The target was a DUF1641 domain-containing protein from Pseudomonadota. Its binding site was largely helical, with methionine-rich hydrophobic surfaces bordered by loops and charged side chains.

The target sequence: MAELPAAAEQVLKMHAPFIHAVVDAVRDRSRIPALLEMLREAESRGWALLVSVVRQILDGQRERTLMLGLDEEDKVIVEAILAGIANPATLPALGNAGDAQAAAPGLATMVMLAARGNVEAFTTLANMAEQMMKAGGDMARLGGIMRRLIDGERDEARLTKGMGELGRKLVRDLLAELERTTLH

The starting design, a three-helix minibinder of 65 residues: QSIEEILYRIQLFVEIMLALGALSEDDAEEIFDGFISDADDDDKRRLQKYFKRALFLMEYFSRRR

Co-folded model of the target and the binder:
Amino acid sequence: MAELPAAAEQVLKMHAPFIHAVVDAVRDRSRIPALLEMLREAESRGWALLVSVVRQILDGQRERTLMLGLDEEDKVIVEAILAGIANPATLPALGNAGDAQAAAPGLATMVMLAARGNVEAFTTLANMAEQMMKAGGDMARLGGIMRRLIDGERDEARLTKGMGELGRKLVRDLLAELERTTLH
Amino acid sequence: QSIEEILYRIQLFVEIMLALGALSEDDAEEIFDGFISDADDDDKRRLQKYFKRALFLMEYFSRRR
């Protein structure tokens, strides 16, 4: 029984919007100019090998030799693109990965697991909080309240003291998630 | 410790950053380096790549040009 998704599943979830964008451009050539703009931006961010392969795919290449030289994660992405071109039903779901709205549910899940004695969740939150404290601002303030949340504190005013509007909103949403789960 | 656990932390961290409207890329990268400090060099390289992509993908697709 796996507690966390396999690495390939996590990579596909994070890249799902990109994979869809590539497959959509193969099927609807009017989308290629916008995709090429995105690829130019991605290339400057250290994506050069993957971008080169995607450009070849847009040019009609389909052979698996395209993946020579790619690391494991990029091979997973290219395989998903090629499979999606052949059969769109294989495309990964467009979840809320990388979405601001996913932060509160994700944190609430980890806080509840940690509060219930899950050592991995507790260690993960502790490590994250320690690193967040170094960031300053609302990131540090959020890191500073993780233990209090695990210990059961739910007073919004006390938890959000010193935070700006975005931090207060995230904590408010987090508290709502924790209350919903507690009520069954 | 496991690569699955590290990937999960990265995803959650990036989601928090977006929600808070936080951090220059340099500051976020420094914090991320702390997350992976115990990984071997090959894993660090792959995880750093993944982190930069998560930031790029989230910014690009949340911006909705």

Every structure and outcome here came from computation, and no affinity was measured. Each mutant was built on the incumbent, the best design up to that point, and compared with it.

The substitution p.Leu20Tyr was predicted to make the binder less potent than the starting design. Leu20, in the binder's first helix, lay against target Asp138, Met139 and Leu170. Tyrosine also reached Leu142 and Gly167, but binder residues 15, 18 and 19 lost contacts, suggesting that the larger ring displaced its neighbors.

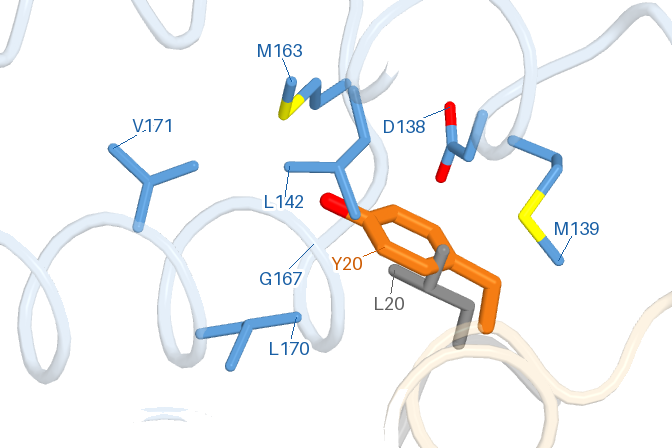
The p.Leu20Tyr substitution near target Asp138, Met139 and Leu170, with the old side chain gray, the new one orange and target residues blue. Throughout, dashed lines are the polar contacts of just the one model drawn; the text follows the consensus of the predictions, so the two can differ.

The pair p.Gln11Lys and p.Glu30Asn helped modelled binding and became the incumbent. In the first helix, Lys11 kept glutamine's contact with target Met14 but left Ala97, while binder Met58 newly met Met14. Position 30, in the second helix, had no lasting partner either way. Both changes made the binder less negative, which might suit the site's acidic residues, but neither was tested alone.

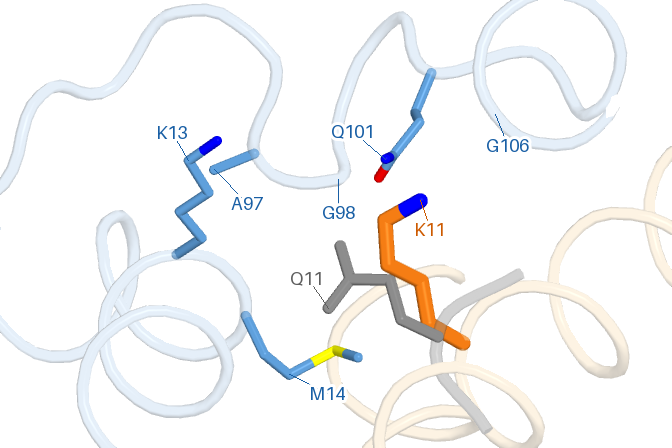
The p.Gln11Lys substitution near target Met14 and Ala97.

Together, p.Leu12Trp and p.Arg65Asn yielded a binder expected to grip less firmly than the incumbent. Tryptophan kept target Met128 and traded Gly106 for Leu107 and Met110, while binder Ile16 lost Met132 and Leu142, possibly because the bulky ring disturbed the first helix. At the binder's tail, asparagine gave up a faint contact with target Asp99.

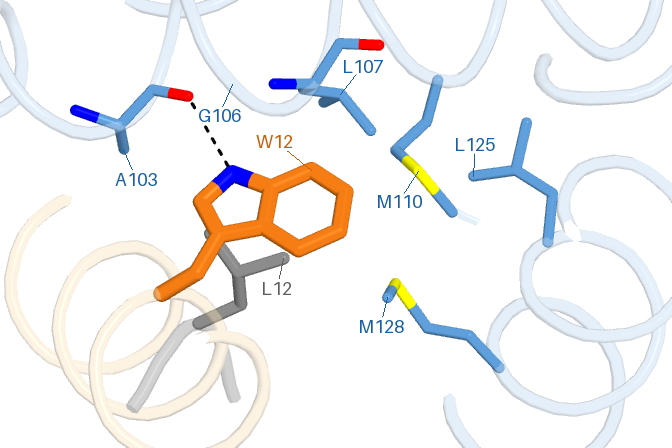
The p.Leu12Trp substitution among target Gly106, Leu107, Met110 and Met128.

The affinity of the mutant carrying p.Arg63Lys and p.Arg65Lys was estimated to be close to the incumbent's, so it was not kept. These C-terminal arginines only brushed target Glu41 and Asp99, respectively, and the lysines found no steady partners. Apparently there was little to lose.

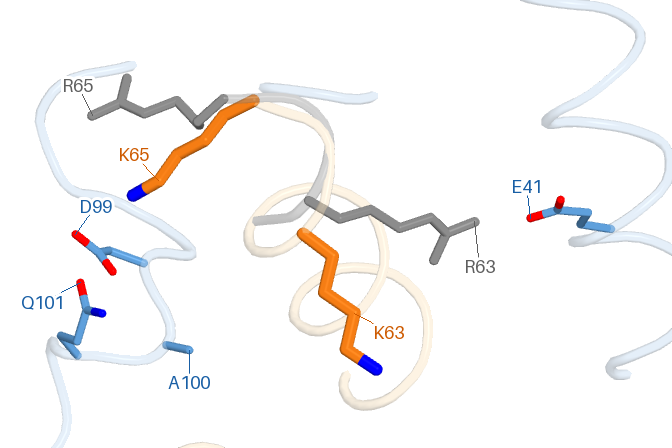
The p.Arg63Lys and p.Arg65Lys substitutions near target Glu41 and Asp99.

On its own, p.Glu15Asp lowered predicted potency. Glutamate in the first helix rested on target Gln101 and Ala103, whereas aspartate touched Asp99, Ala102 and Ala103 and hydrogen-bonded to the Asp99 backbone. Binder Lys11, Phe13 and Ile16 each lost a target methionine, so accommodating the shorter side chain may have cost packing elsewhere.

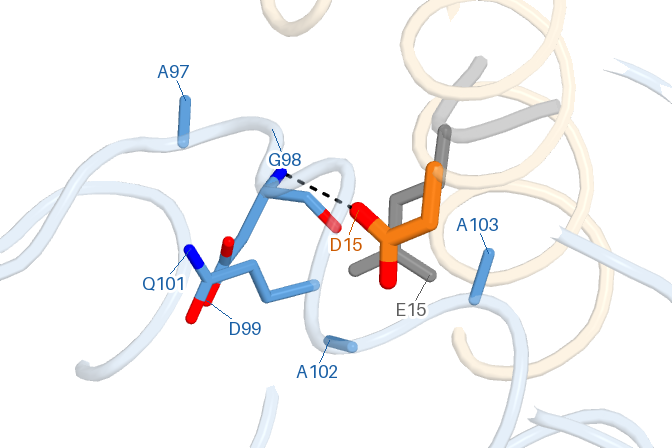
The p.Glu15Asp substitution beside target Asp99, Gln101, Ala102 and Ala103.

Combining p.Tyr8Phe with p.Ile31Phe helped computed binding, giving a new incumbent. Phe8, in the first helix, kept target Leu4, Met110 and a backbone hydrogen bond to Gln10, and now touched Met1 rather than Pro5. Phe31, in the second helix, added target Lys134 to isoleucine's Gln131 and Ala135. Shedding a hydroxyl in greasy surroundings and covering more surface were both plausible benefits, though their shares could not be separated.

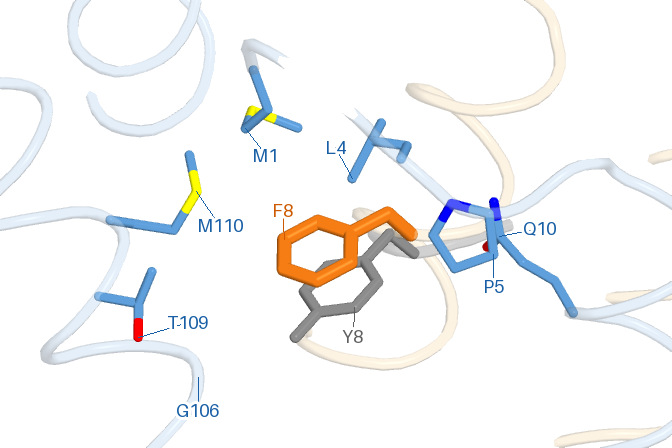
The p.Tyr8Phe substitution near target Met1, Leu4, Gln10 and Met110.

With p.Arg9Gln and p.Glu15Asp, the binder was predicted to hold on less firmly. Gln9, in the first helix, added a hydrogen bond to target Thr124, which arginine had simply leaned on. Asp15 touched target Ala102 and Ala103, as glutamate had. Since aspartate had already fared worse alone, glutamine was not necessarily to blame.

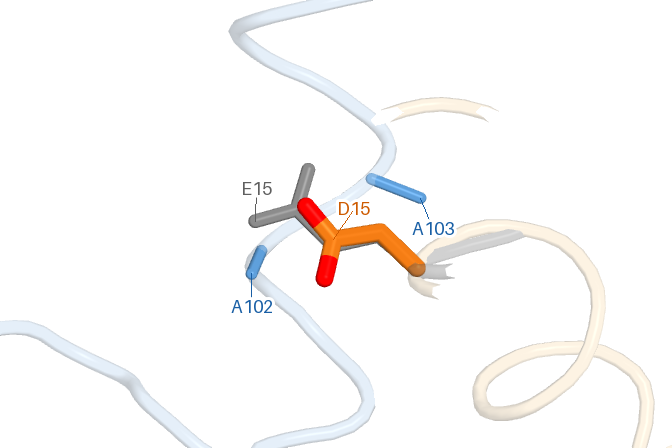
The p.Glu15Asp substitution beside target Ala102 and Ala103.

The p.Phe8Trp mutant's estimated affinity was about level with the incumbent's, and phenylalanine stayed. Tryptophan preserved the contacts with target Met1, Leu4 and Gln10 while exchanging Met110 for Gly106. This spot seemed to have room for a larger ring without rewarding it.

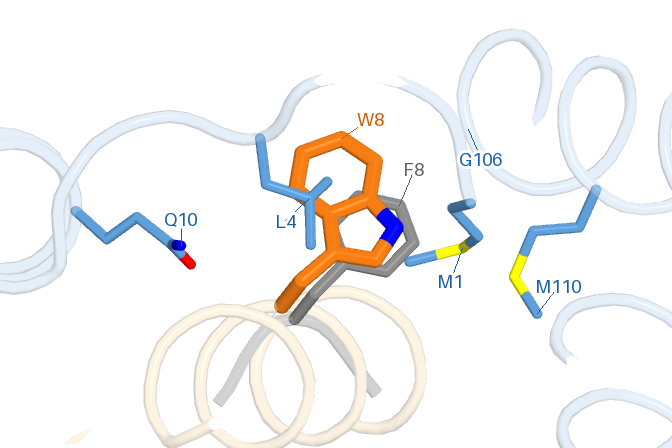
The p.Phe8Trp substitution near target Leu4, Gly106 and Met110.

Introducing p.Lys11Trp and p.Ala19Ile made the binder far less potent in the prediction. Trp11 added target Lys13 to Met14, and Ile19 added Ala100 and Ala103 to Leu170. Elsewhere in the first helix, binder Glu4 lost its hydrogen bond to target Ala7, and Leu18 left Gly98. The extra bulk at either position may have unseated the helix.

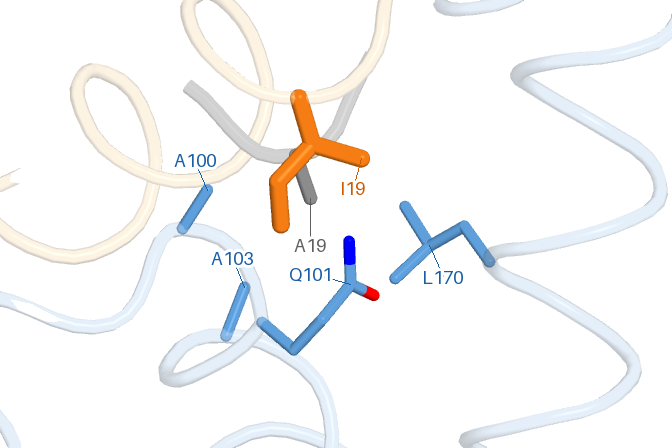
The p.Ala19Ile substitution near target Ala100, Ala103 and Leu170.

Next came p.Gly34Lys, which hurt modelled binding. Glycine in the second helix grazed target Gln131, and lysine only grazed Lys134. Approaching another positive charge may have been unfavorable, but such faint contacts explained little.

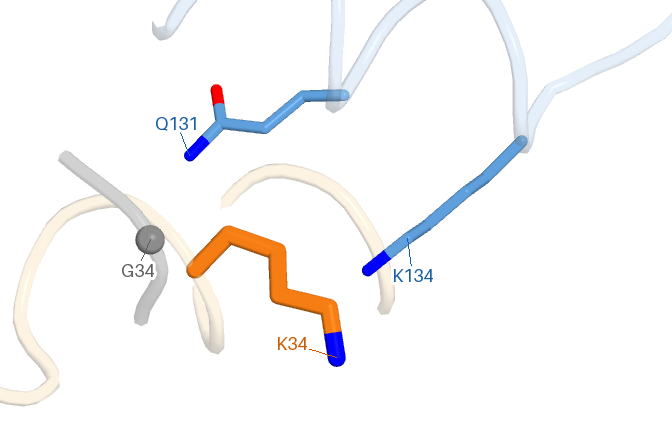
The p.Gly34Lys substitution near target Gln131 and Lys134.

The combination of p.Glu4Thr and p.Arg9Glu gave a weaker predicted grip. Near the start of the first helix, threonine retained target Ala6, Ala7 and Gln10 but lacked glutamate's contact with Leu4 and its hydrogen bond to the Ala7 backbone. Glu9 hydrogen-bonded to target Thr124, yet reversed a charge facing a helix that also carried Glu120. Either change could have been responsible.

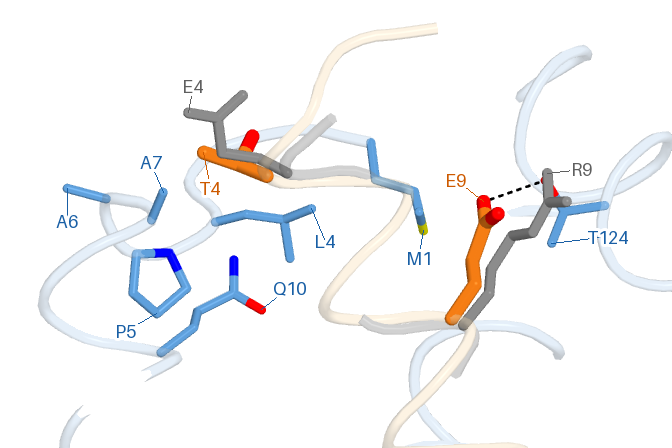
The p.Glu4Thr and p.Arg9Glu substitutions near target Leu4, Ala7, Gln10 and Thr124.

For p.Glu5Ile with p.Gly34Asp, estimated affinity fell below the incumbent's. Isoleucine removed a like-charge encounter between the first helix and target Glu120, kept Leu4 and exchanged Met1 for Met110. Asp34, like glycine, scarcely met target Gln131. With both charges now tried at position 34, glycine may simply have fitted best, although Ile5 remained a possible cause.

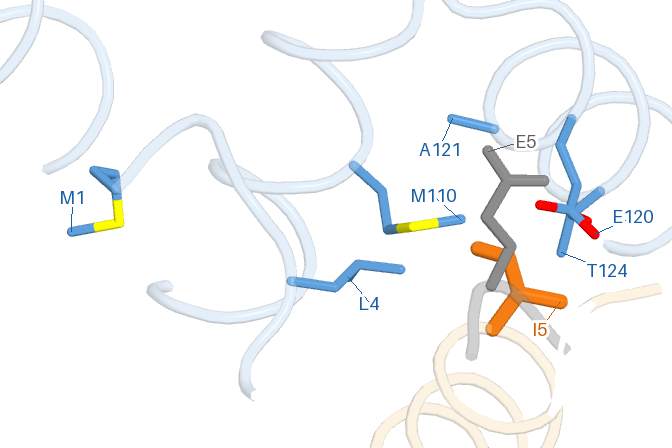
The p.Glu5Ile substitution near target Leu4, Met110 and Glu120.

The p.Asp27Ile substitution left predicted potency about the same and was not adopted. Aspartate in the second helix had no stable partner, and isoleucine just skimmed target Ala135, probably burying too little surface to matter.

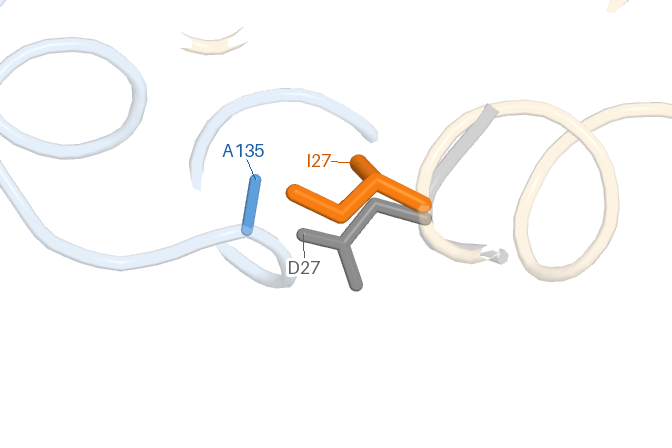
The p.Asp27Ile substitution near target Ala135.

Pairing p.Glu15Val with p.Leu18Val hurt computed binding severely. Val15 added target Gly98 and Asp99 to Ala102 and Ala103, while Val18 lost leucine's hold on those same two loop residues, keeping only Ala100. Valine is short and a poor helix former, so two copies may have compromised both the reach and the shape of the first helix.

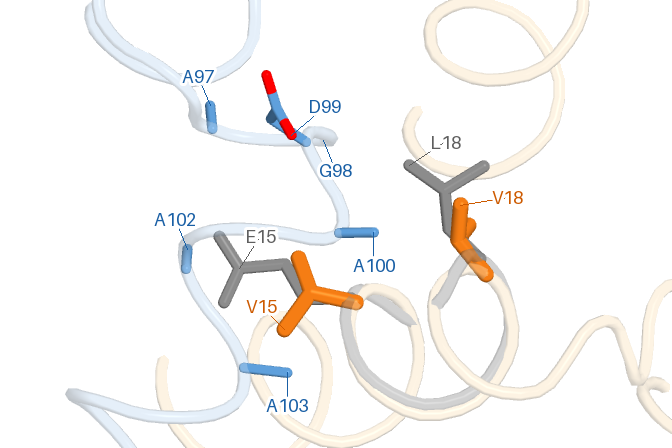
The p.Glu15Val and p.Leu18Val substitutions beside target Gly98, Asp99, Ala100 and Ala103.

The p.Leu7Met substitution yielded a firmer predicted grip and became the incumbent. Methionine, in the first helix, touched target Ala7 and Gln10 just as leucine had. Farther away, binder Phe13, Arg46 and Phe61 gained contacts with target Gln131, Glu73 and Phe18, respectively. A flexible side chain may have let the binder settle better, though the local contacts did not show why.

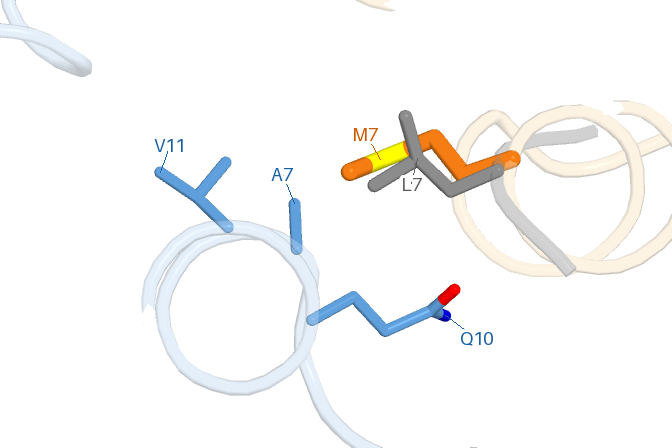
The p.Leu7Met substitution near target Ala7, Gln10 and Val11.

That mutant was the best overall, carrying p.Leu7Met, p.Tyr8Phe, p.Gln11Lys, p.Glu30Asn and p.Ile31Phe. Its predicted binding was far better than the starting design's, and its interface was modelled with confidence.

The final sequence: QSIEEIMFRIKLFVEIMLALGALSEDDAENFFDGFISDADDDDKRRLQKYFKRALFLMEYFSRRR

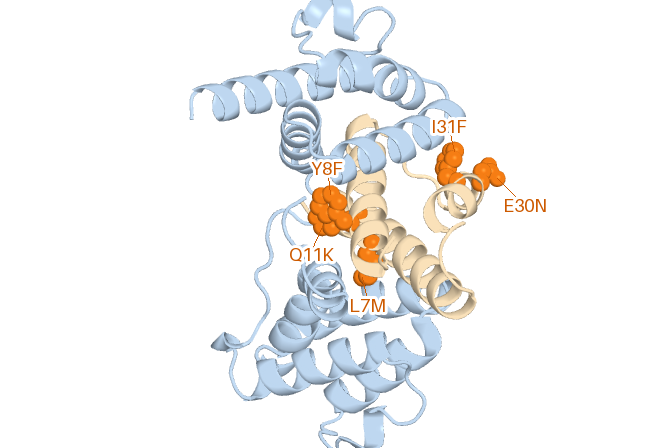
The final complex, with the target pale blue, the binder pale orange and side chains that differ from the start as orange spheres.

The predictions favored a first helix with well-fitted hydrophobic side chains: methionine at binder position 7, phenylalanine or tryptophan at 8, and Leu12, Phe13, Ile16 and Leu20 along the target surface formed by Leu107, Met128, Met132, Met139 and Leu170. Lys11 with Asn30, and Phe31 with Phe8, were favored as pairs.

The third helix supplied a largely untested second face. Binder Tyr50, Phe56, Leu57, Tyr60 and Phe61 covered target Met14, Phe18, Met38 and Trp47, while binder Arg46, Lys49 and Arg53 formed salt bridges with target Asp71, Glu73 and Asp74.

The models argued against tyrosine at binder position 20, aspartate in place of Glu15, and lysine in place of Gly34. Evidence from paired substitutions also cautioned against added bulk at 11, 12 and 19 and valines at 15 and 18. Extra contacts or hydrogen bonds at one position were no guarantee of better predicted binding, particularly when neighboring residues lost theirs.